The target was the CXXX repeat peptide modification system protein from Bacillota.

Target sequence: MSNEKVGIVSEQEKDEILNLYERKTALQELFSSLPCLNNDIAEIELIYEKIVADLGKTTVKLEHWWSEKARKYTWKSSANGSWKIDFNTNEIFLIKVE

Starting antibody Fv, numbered sequentially along each chain: VH: QVQLQQSGPELVRPGASVKMSCKASGYDFDDQIMHWVKQRPGQALEWIGMIFPLSGISTLNQKFRGKATLNVDKSSNTAYMQLSSLTSEDSAVYYCARLQFLKAYWGQGTTLTVSS VL: DIQMTQSPASLSASVGETVTITCRASENINKRLTWYQQKQGKSPQLLVYNANNLAEGVPSRFSGSGSGTQFSLKINSLQPEDFGGYFCQHRSFIRVTFGGGTKLEVK

Backbone model:
């Protein structure tokens, strides 16, 4: 596995994706807690449906952000790799998996 | 820039209810969790709960179940908290906040005084 | 249920002194700890995020350290404007826990 800096994004662009990651992760945490709730089954099913819908929208926004910024900045890519962001430095890294 | 503008001070009687607001600007309100926090004079902060504005899903600290109700109005980018069955122990400053891992944004606080 | 234990609850110091405030988490929280300053009658202000990163505009005399369960906020060469309240915060993606706070007063 290799880790190469391929770009950097603006503070505003970092805030955009950070907000989406935090929202996605909060929904995943709420989803994981559903079996432990004391709510009746109908209420849990309604909450579940809302979580799934929100996760779907959030995931689409995340994928759109990555594709839009990759096009804007023309980051180096690899068939065996994916991009990661460092939220402290706004740097974009290409992570290759063997 | 992110701003959280809270409603003005409230003076209410025991047993009443109060509804306070937190108007957000400078970001996509629907995308962000809103937290509510209580602080009694000279005391530590207490987390009340959080709400997802897009879905309306909220969760509360157990201590505040039955006391606090969280809602949003997406068209006005405003979060609301209602407190019911007020007692003197509810006298406090109440904050709305966006509490992110790398950043934090707090409203200016709403002072609630419960007095006979 | 993560508990945050902050100490000391109050601290007296003179301008120019160096002080340290600590927070202990009941379980490993990695570096997910935030420090705030709160002046009387004001909302909290972010000082440190992720245990050791200074927020924008925070003077370099502030520093945070720690990981896991033990965390510290250090203020070098206290200035008159540094007196006030300080507290730590931990957050999962949903739940928030605050330390009990530290009142830093001029000696």
């Amino acid at each position: 596995m290799s880790n190469e800096k391929v770009g950097i994004v603006s503070e505003q662009e970092k805030d955009e994706i950070l907000n989406l990651y935090e929202r996605k992760t909060a929904l995943q945490e709420l989803f994981s807690s559903l079996p432990c709730l004391n709510n009746d089954i109908a209420e849990i099913e309604l909450i579940y449906e809302k979580i799934v819908a929100d996760l779907g929208k959030t995931t689409v926004k995340l994928e759109h952000w990555w594709s839009e910024k990759a096009r804007k900045y023309t980051w180096k890519s690899s068939a065996n790799g994916s991009w990661k962001i460092d939220f402290n430095t706004n740097e974009i890294f290409l992570i290759k998996v063997e | 820039q992110v701003q959280l503008q809270q409603s003005g001070p409230e003076l209410v009687r025991p047993g009443a209810s109060v509804k306070m607001s937190c108007k957000a600007s400078g970001y996509d309100f629907d995308d962000q969790i809103m937290h509510w926090v209580k602080q009694r004079p000279g005391q530590a902060l207490e987390w009340i709960g959080m709400i997802f504005p897009l879905s309306g899903i909220s969760t509360l600290n157990q201590k505040f179940r039955g006391k606090a109700t969280l809602n949003v109005d997406k068209s006005s980018n405003t979060a609301y908290m209602q407190l019911s069955s007020l007692t003197s122990e509810d006298s406090a400053v109440y904050y709305c906040a966006r509490l992110q891992f790398l950043k934090a944004y707090w409203g200016q606080g709403t002072t609630l005084t419960v007095s006979s | 249920d993560i508990q945050m234990t902050q100490s000391p609850a109050s601290l007296s110091a003179s301008v120019g002194e160096t002080v340290t405030i600590t927070c202990r988490a009941s379980e490993n929280i990695n570096k997910r700890l935030t420090w705030y300053q709160q002046k009387q009658g004001k909302s909290p202000q972010l000082l440190v995020y992720n245990a050791n990163n200074l927020a924008e505009g925070v003077p370099s005399r502030f520093s945070g350290s720690g990981s896991g369960t033990q965390f510290s906020l250090k203020i070098n060469s206290l200035q008159p404007e540094d007196f006030g309240g300080y507290f730590c915060q931990h957050r999962s993606f949903i739940r928030v826990t605050f330390g009990g706070g530290t009142k830093l007063e001029v000696k």

All structures and binding changes were computed rather than measured, reflecting how a predictive model judged each variant's interface.

The first variant combined VH D30E with VL I94F, and predicted affinity stayed about level with the start. Either acid at VH position 30 only grazed target R23. VL I94 had rested against target A26, E29 and L30; phenylalanine gave up A26 but added a backbone hydrogen bond to E29. The starting antibody remained the working design.

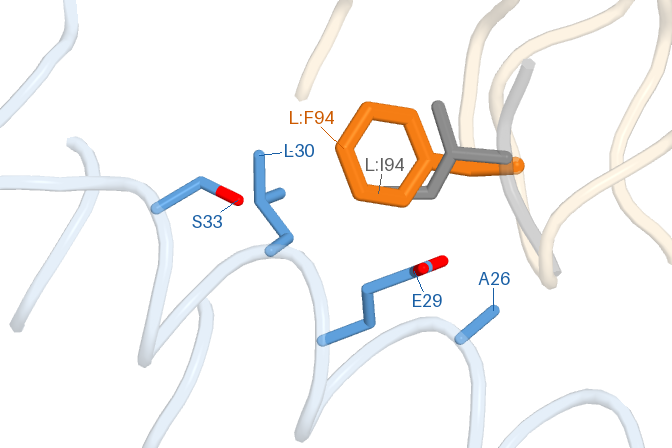
VL I94F beside target A26, E29, L30 and S33, with the old side chain gray, the new one orange and target residues blue. In every panel, a dashed line is a polar contact in that particular model; the description keeps to bonds found in a majority of the models.

With VL I94K alone, predicted affinity fell sharply. The antibody could not be placed reliably, so its new contacts were unknown. Although target E29 offered an opposite charge, lysine was probably a poor match for the nonpolar A26 and L30 next to it.

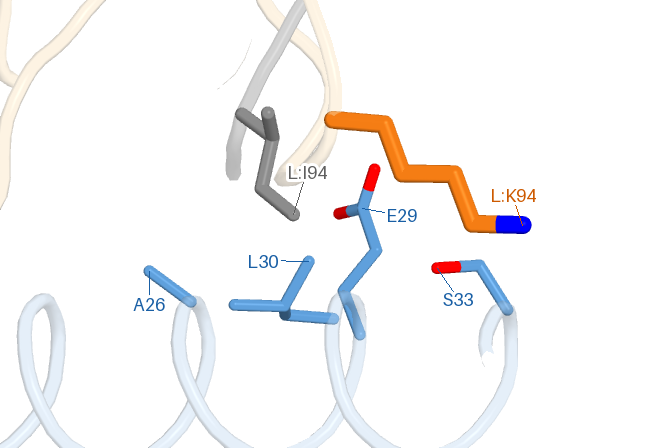
VL I94K, overlaid on the earlier pose, near target A26, E29, L30 and S33.

VH D31K, VH I57K and VL N50Y together lowered predicted affinity. No dependable complex emerged, but the old contacts suggested charge repulsion: VH D31 had formed salt bridges with target R23 and K61, and VH I57 had lain against target L30 and K50. Both new lysines would thus have faced positive charges. VL N50 had only brushed target N88.

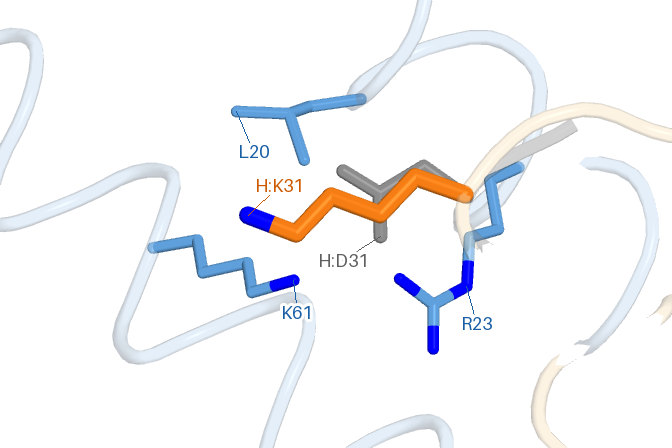
VH D31K, overlaid on the earlier pose, near target L20, R23 and K61.

Predicted affinity also fell with VH D31E, VL N50H and VL I94K. The binding geometry was again uncertain. Glutamate preserved the charge facing target R23 and K61, leaving VL I94K the likeliest cause, although that mutation had cost more on its own.

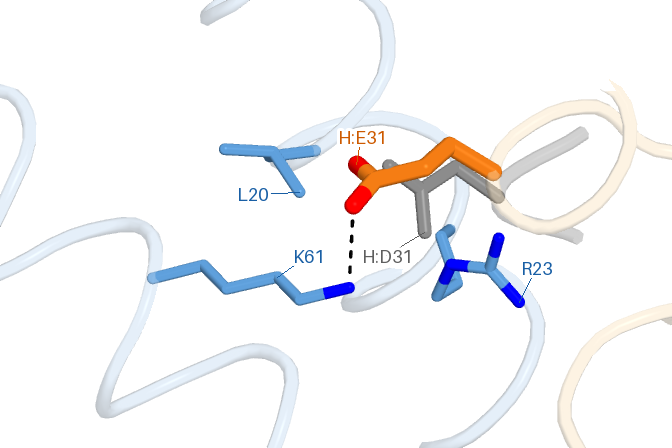
VH D31E with target L20, R23 and K61.

The single mutation VH L54E raised predicted affinity greatly. Leucine at this CDR-H2 position had leaned on target D54, a nonpolar group against a charged one. Glutamate formed a salt bridge with target R23, which apparently outweighed its proximity to the like charge of D54. Other contacts shifted too, including the loss of salt bridges from VH D31 to target K61 and from VL R91 to target E22. This variant became the working design.

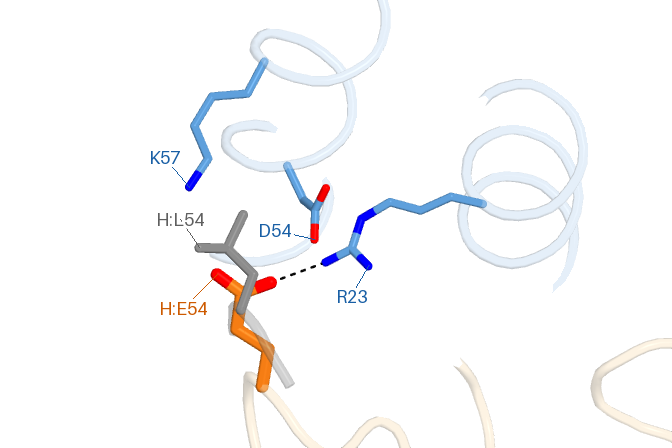
VH L54E among target R23, D54 and K57.

Adding VH S55Y, VH F101Y and VL Y49K brought a steep fall in predicted affinity. VH S55 had made a backbone hydrogen bond to target K50, whereas tyrosine spread over target L27, I47, K50 and I51 and hydrogen-bonded to D54. VH Y101 kept target E22 but traded Y21 and T25 for L18, and the framework mutation VL Y49K removed a hydrogen bond to target N88. Either these losses or the bulk at VH position 55 could have been responsible.

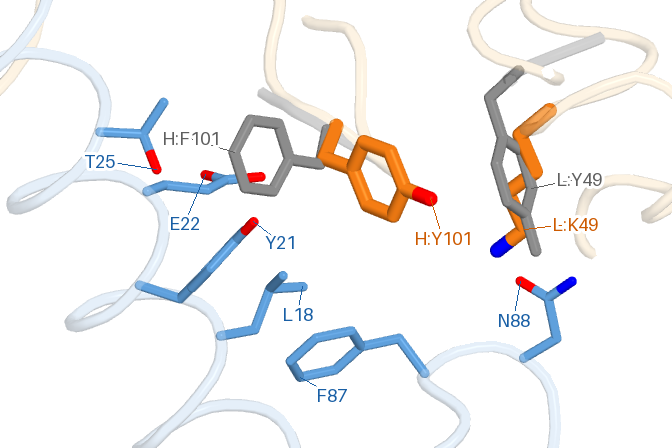
VH F101Y and VL Y49K with target L18, Y21, E22, T25, F87 and N88.

Predicted affinity rose with VH Q100N, VH L102Q and VL F93H. In CDR-H3, VH L102 had touched target L18 and F87; glutamine kept L18 and added hydrogen bonds to target K14 and the F87 backbone. In CDR-L3, histidine retained packing on target T25, A26 and E29 while gaining a hydrogen bond to T25. The shorter VH N100 kept its bond to target E22 but lost the one to N19. Adding polar bonds while preserving much of the packing plausibly helped, and all three mutations joined the working design.

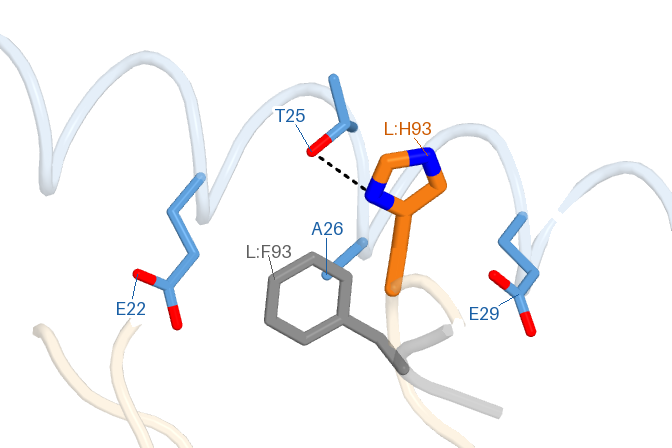
VL F93H beside target E22, T25, A26 and E29.

VH D30N with VH K103T left predicted affinity essentially unchanged, and neither was kept. VH N30 gained a backbone hydrogen bond to target R23. Threonine lost the lysine's salt bridges to target E11 and D15, but also removed a positive charge near target K14, so these effects may have cancelled.

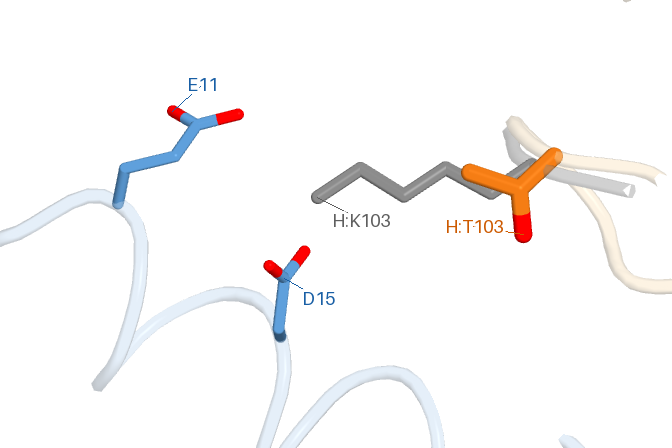
VH K103T with target E11 and D15.

When VH F52R, I57R and R98G were combined, predicted affinity dropped steeply. The model found no convincing placement. VH F52 had covered target R23, A26, L27 and L30, and VH I57 had met target I47 and K50, a surface of nonpolar and basic residues that probably disfavored two arginines. VH R98 had made only marginal contact with target N19, though glycine might have loosened CDR-H3.

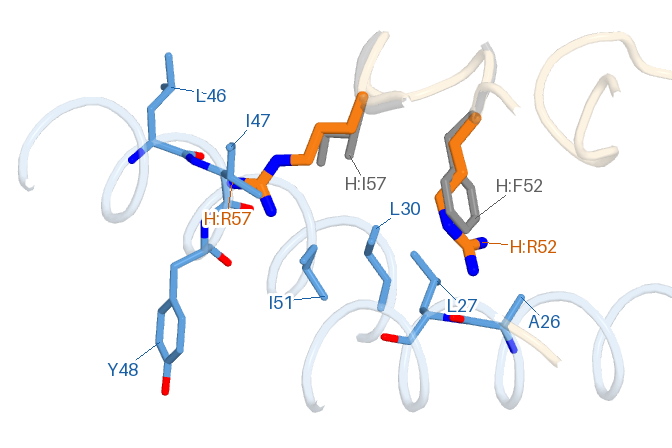
VH F52R and I57R, overlaid on the earlier pose, near target A26, L27, L30, I47 and I51.

VH D30T made no appreciable difference to predicted affinity. A glancing contact with target R23 became a backbone hydrogen bond, while neighboring VH D31 exchanged its own backbone bond to R23 for a salt bridge. The working design kept aspartate.

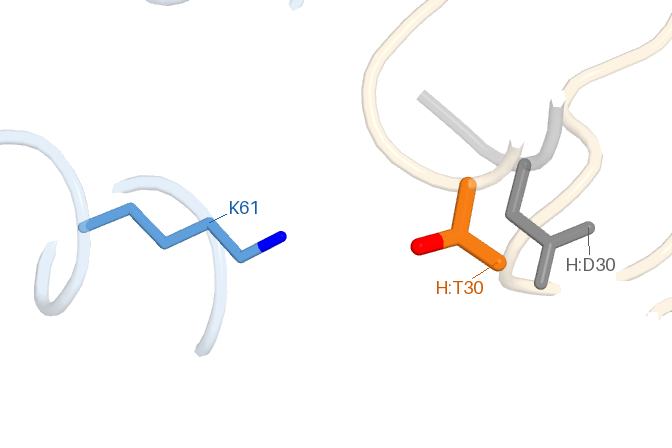
VH D30T with target K61.

Predicted affinity held steady with VH I57L and the reversion VH N100Q. Leucine added target L30 and I51 to the existing I47 and K50 contacts, and glutamine hydrogen-bonded to target N19 in place of E22. Losses elsewhere, including the salt bridge from VH K103 to target E11, may have offset the broader packing. Neither mutation was carried forward.

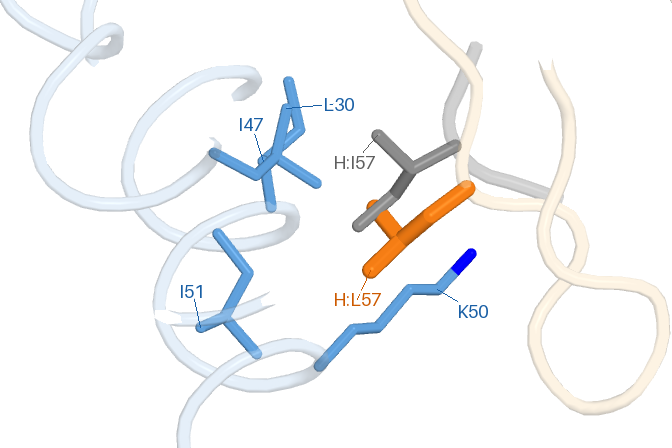
VH I57L among target L30, I47, K50 and I51.

On its own, VH D30E left predicted affinity about where it was and was not adopted. Like aspartate, glutamate scarcely reached target R23. Its similar outcome to threonine suggested a tolerant position at the rim of the interface.

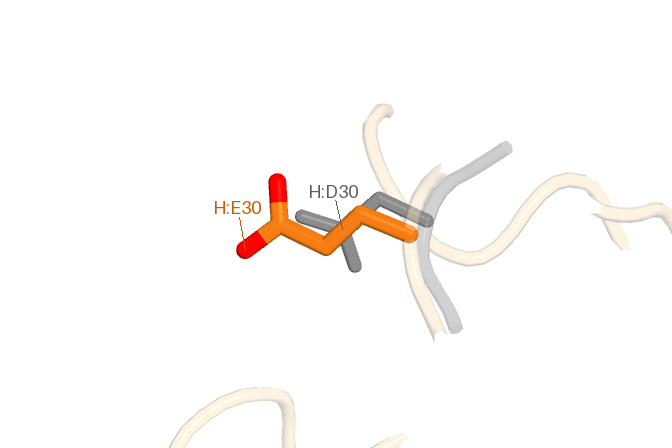
VH D30E, with no target residue near enough to be drawn.

A variant carrying VH S55W, VL H93R and VL R95S showed a large fall in predicted affinity. Tryptophan lay against target K50 and D54 without serine's backbone hydrogen bond to K50. VL R93 lost histidine's hydrogen bonds to target T25 and E29 and its contact with A26, and formed no salt bridge in return. VL S95 gave up a faint contact with target E29. The lost bonds and added bulk were both plausible causes.

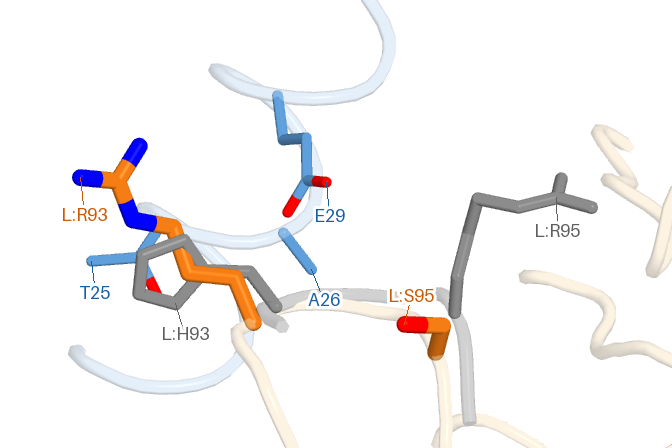
VL H93R and R95S beside target T25, A26 and E29.

Predicted affinity hardly moved with VH I33T. Isoleucine had only skimmed target A26 and threonine made no lasting contact, so there was probably little to lose. The working design was unchanged.

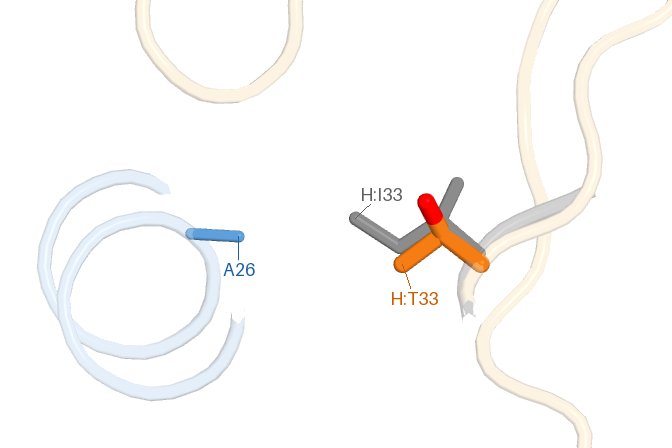
VH I33T near target A26.

Pairing VH I57V with VL R91K raised predicted affinity. The smaller valine stayed on target K50 and exchanged I47 for I51, while lysine preserved arginine's salt bridge with target E22. These modest differences did not clearly explain the rise. It may have come from a subtle resettling, since VH D31 gained a salt bridge with target R23 and VH Q32 a hydrogen bond to target N19. Both mutations entered the working design.

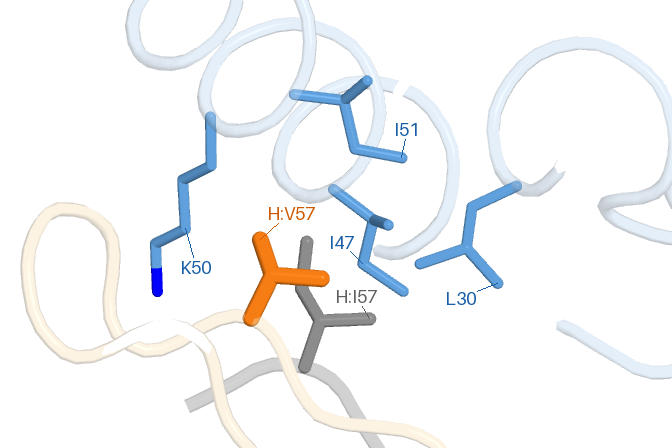
VH I57V among target L30, I47, K50 and I51.

With VH Q102I and VL H93Y, predicted affinity fell. Isoleucine sat against target K14, L18 and F87, but could not reproduce glutamine's hydrogen bonds to K14 and the F87 backbone. Tyrosine touched target E22, T25, A26 and E29 just as histidine had, making the loss of polarity at VH position 102 the more evident explanation, though it was not tested alone.

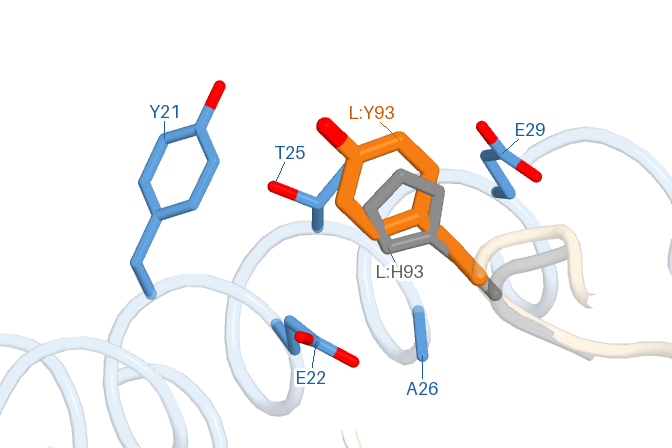
VL H93Y beside target Y21, E22, T25, A26 and E29.

VH I33F together with VL K91S sent predicted affinity sharply down. Phenylalanine made firmer contact with target A26 than isoleucine had, but the short, neutral serine lost the salt bridge to target E22. Leaving that acid without its partner probably hurt, although the larger ring may also have disturbed CDR-H1, where VH Q32 lost its hydrogen bond to target N19.

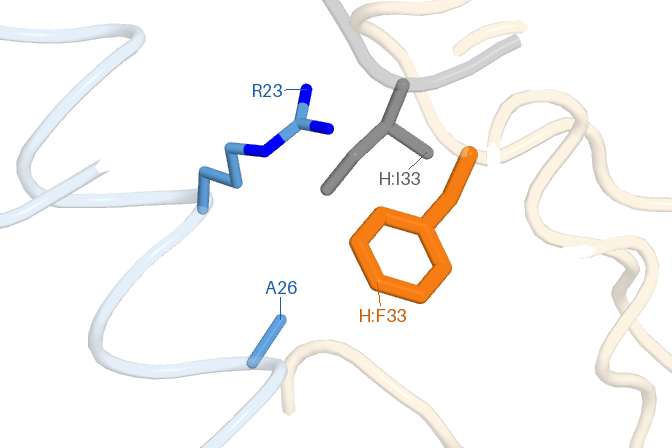
VH I33F near target R23 and A26.

Predicted affinity fell with VH F52I and VH N100A. Isoleucine still reached target R23 and L27 but no longer covered A26 and L30 as the aromatic ring had. Alanine could not make asparagine's hydrogen bonds, which in this working design went to target D15 and N19, and VH R98 also lost a salt bridge to D15. Both mutations could have contributed.

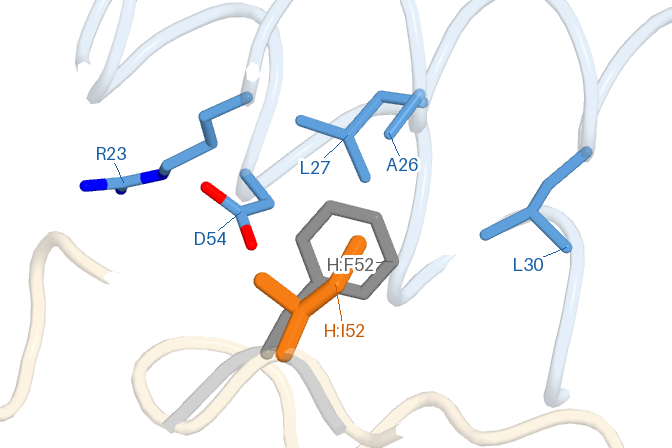
VH F52I among target R23, A26, L27, L30 and D54.

The best design overall carried VH L54E, I57V, Q100N and L102Q with VL R91K and F93H. Its interface was modelled with confidence, and its predicted affinity was far above that of the start.

Final sequence: VH: QVQLQQSGPELVRPGASVKMSCKASGYDFDDQIMHWVKQRPGQALEWIGMIFPESGVSTLNQKFRGKATLNVDKSSNTAYMQLSSLTSEDSAVYYCARLNFQKAYWGQGTTLTVSS VL: DIQMTQSPASLSASVGETVTITCRASENINKRLTWYQQKQGKSPQLLVYNANNLAEGVPSRFSGSGSGTQFSLKINSLQPEDFGGYFCQHKSHIRVTFGGGTKLEVK

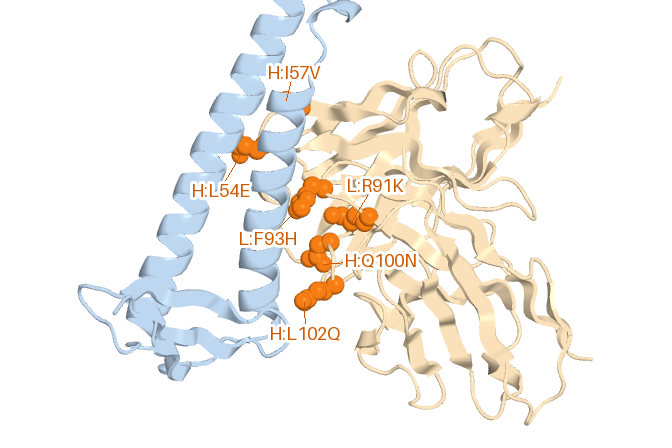
The whole final complex, with the target pale blue, the binder pale orange and side chains that differ from the start as orange spheres.

Against this target, the predictions favored matched charges around a nonpolar patch. Acids at VH 31 and 54 suited the basic target residues R23, K57 and K61. VH L54E was the only gain traced to a single mutation, and its salt bridge in the final complex was with target K57. A positive side chain at VL 91 suited target E22. The patch around target A26, L27 and L30 was best served by an aromatic ring at VH 52 and a hydrophobic residue at VL 94, with an aliphatic one nearby at VH 57.

The combined mutations further suggested a preference for hydrogen-bonding side chains: glutamine at VH 102 for target K14 and the F87 backbone, an amide at VH 100 near target N19, histidine at VL 93 beside target T25, and a small serine at VH 55. VH 30 tolerated several replacements, and VH 33 and 103 each accepted threonine.

The predictions most directly disfavored lysine at VL 94. With less certainty, because other mutations came along, they also argued against positive charges at VH 31, 52 and 57 or VL 93, large aromatics at VH 55, and removing the polar groups at VH 100, VH 102 or the charge at VL 91.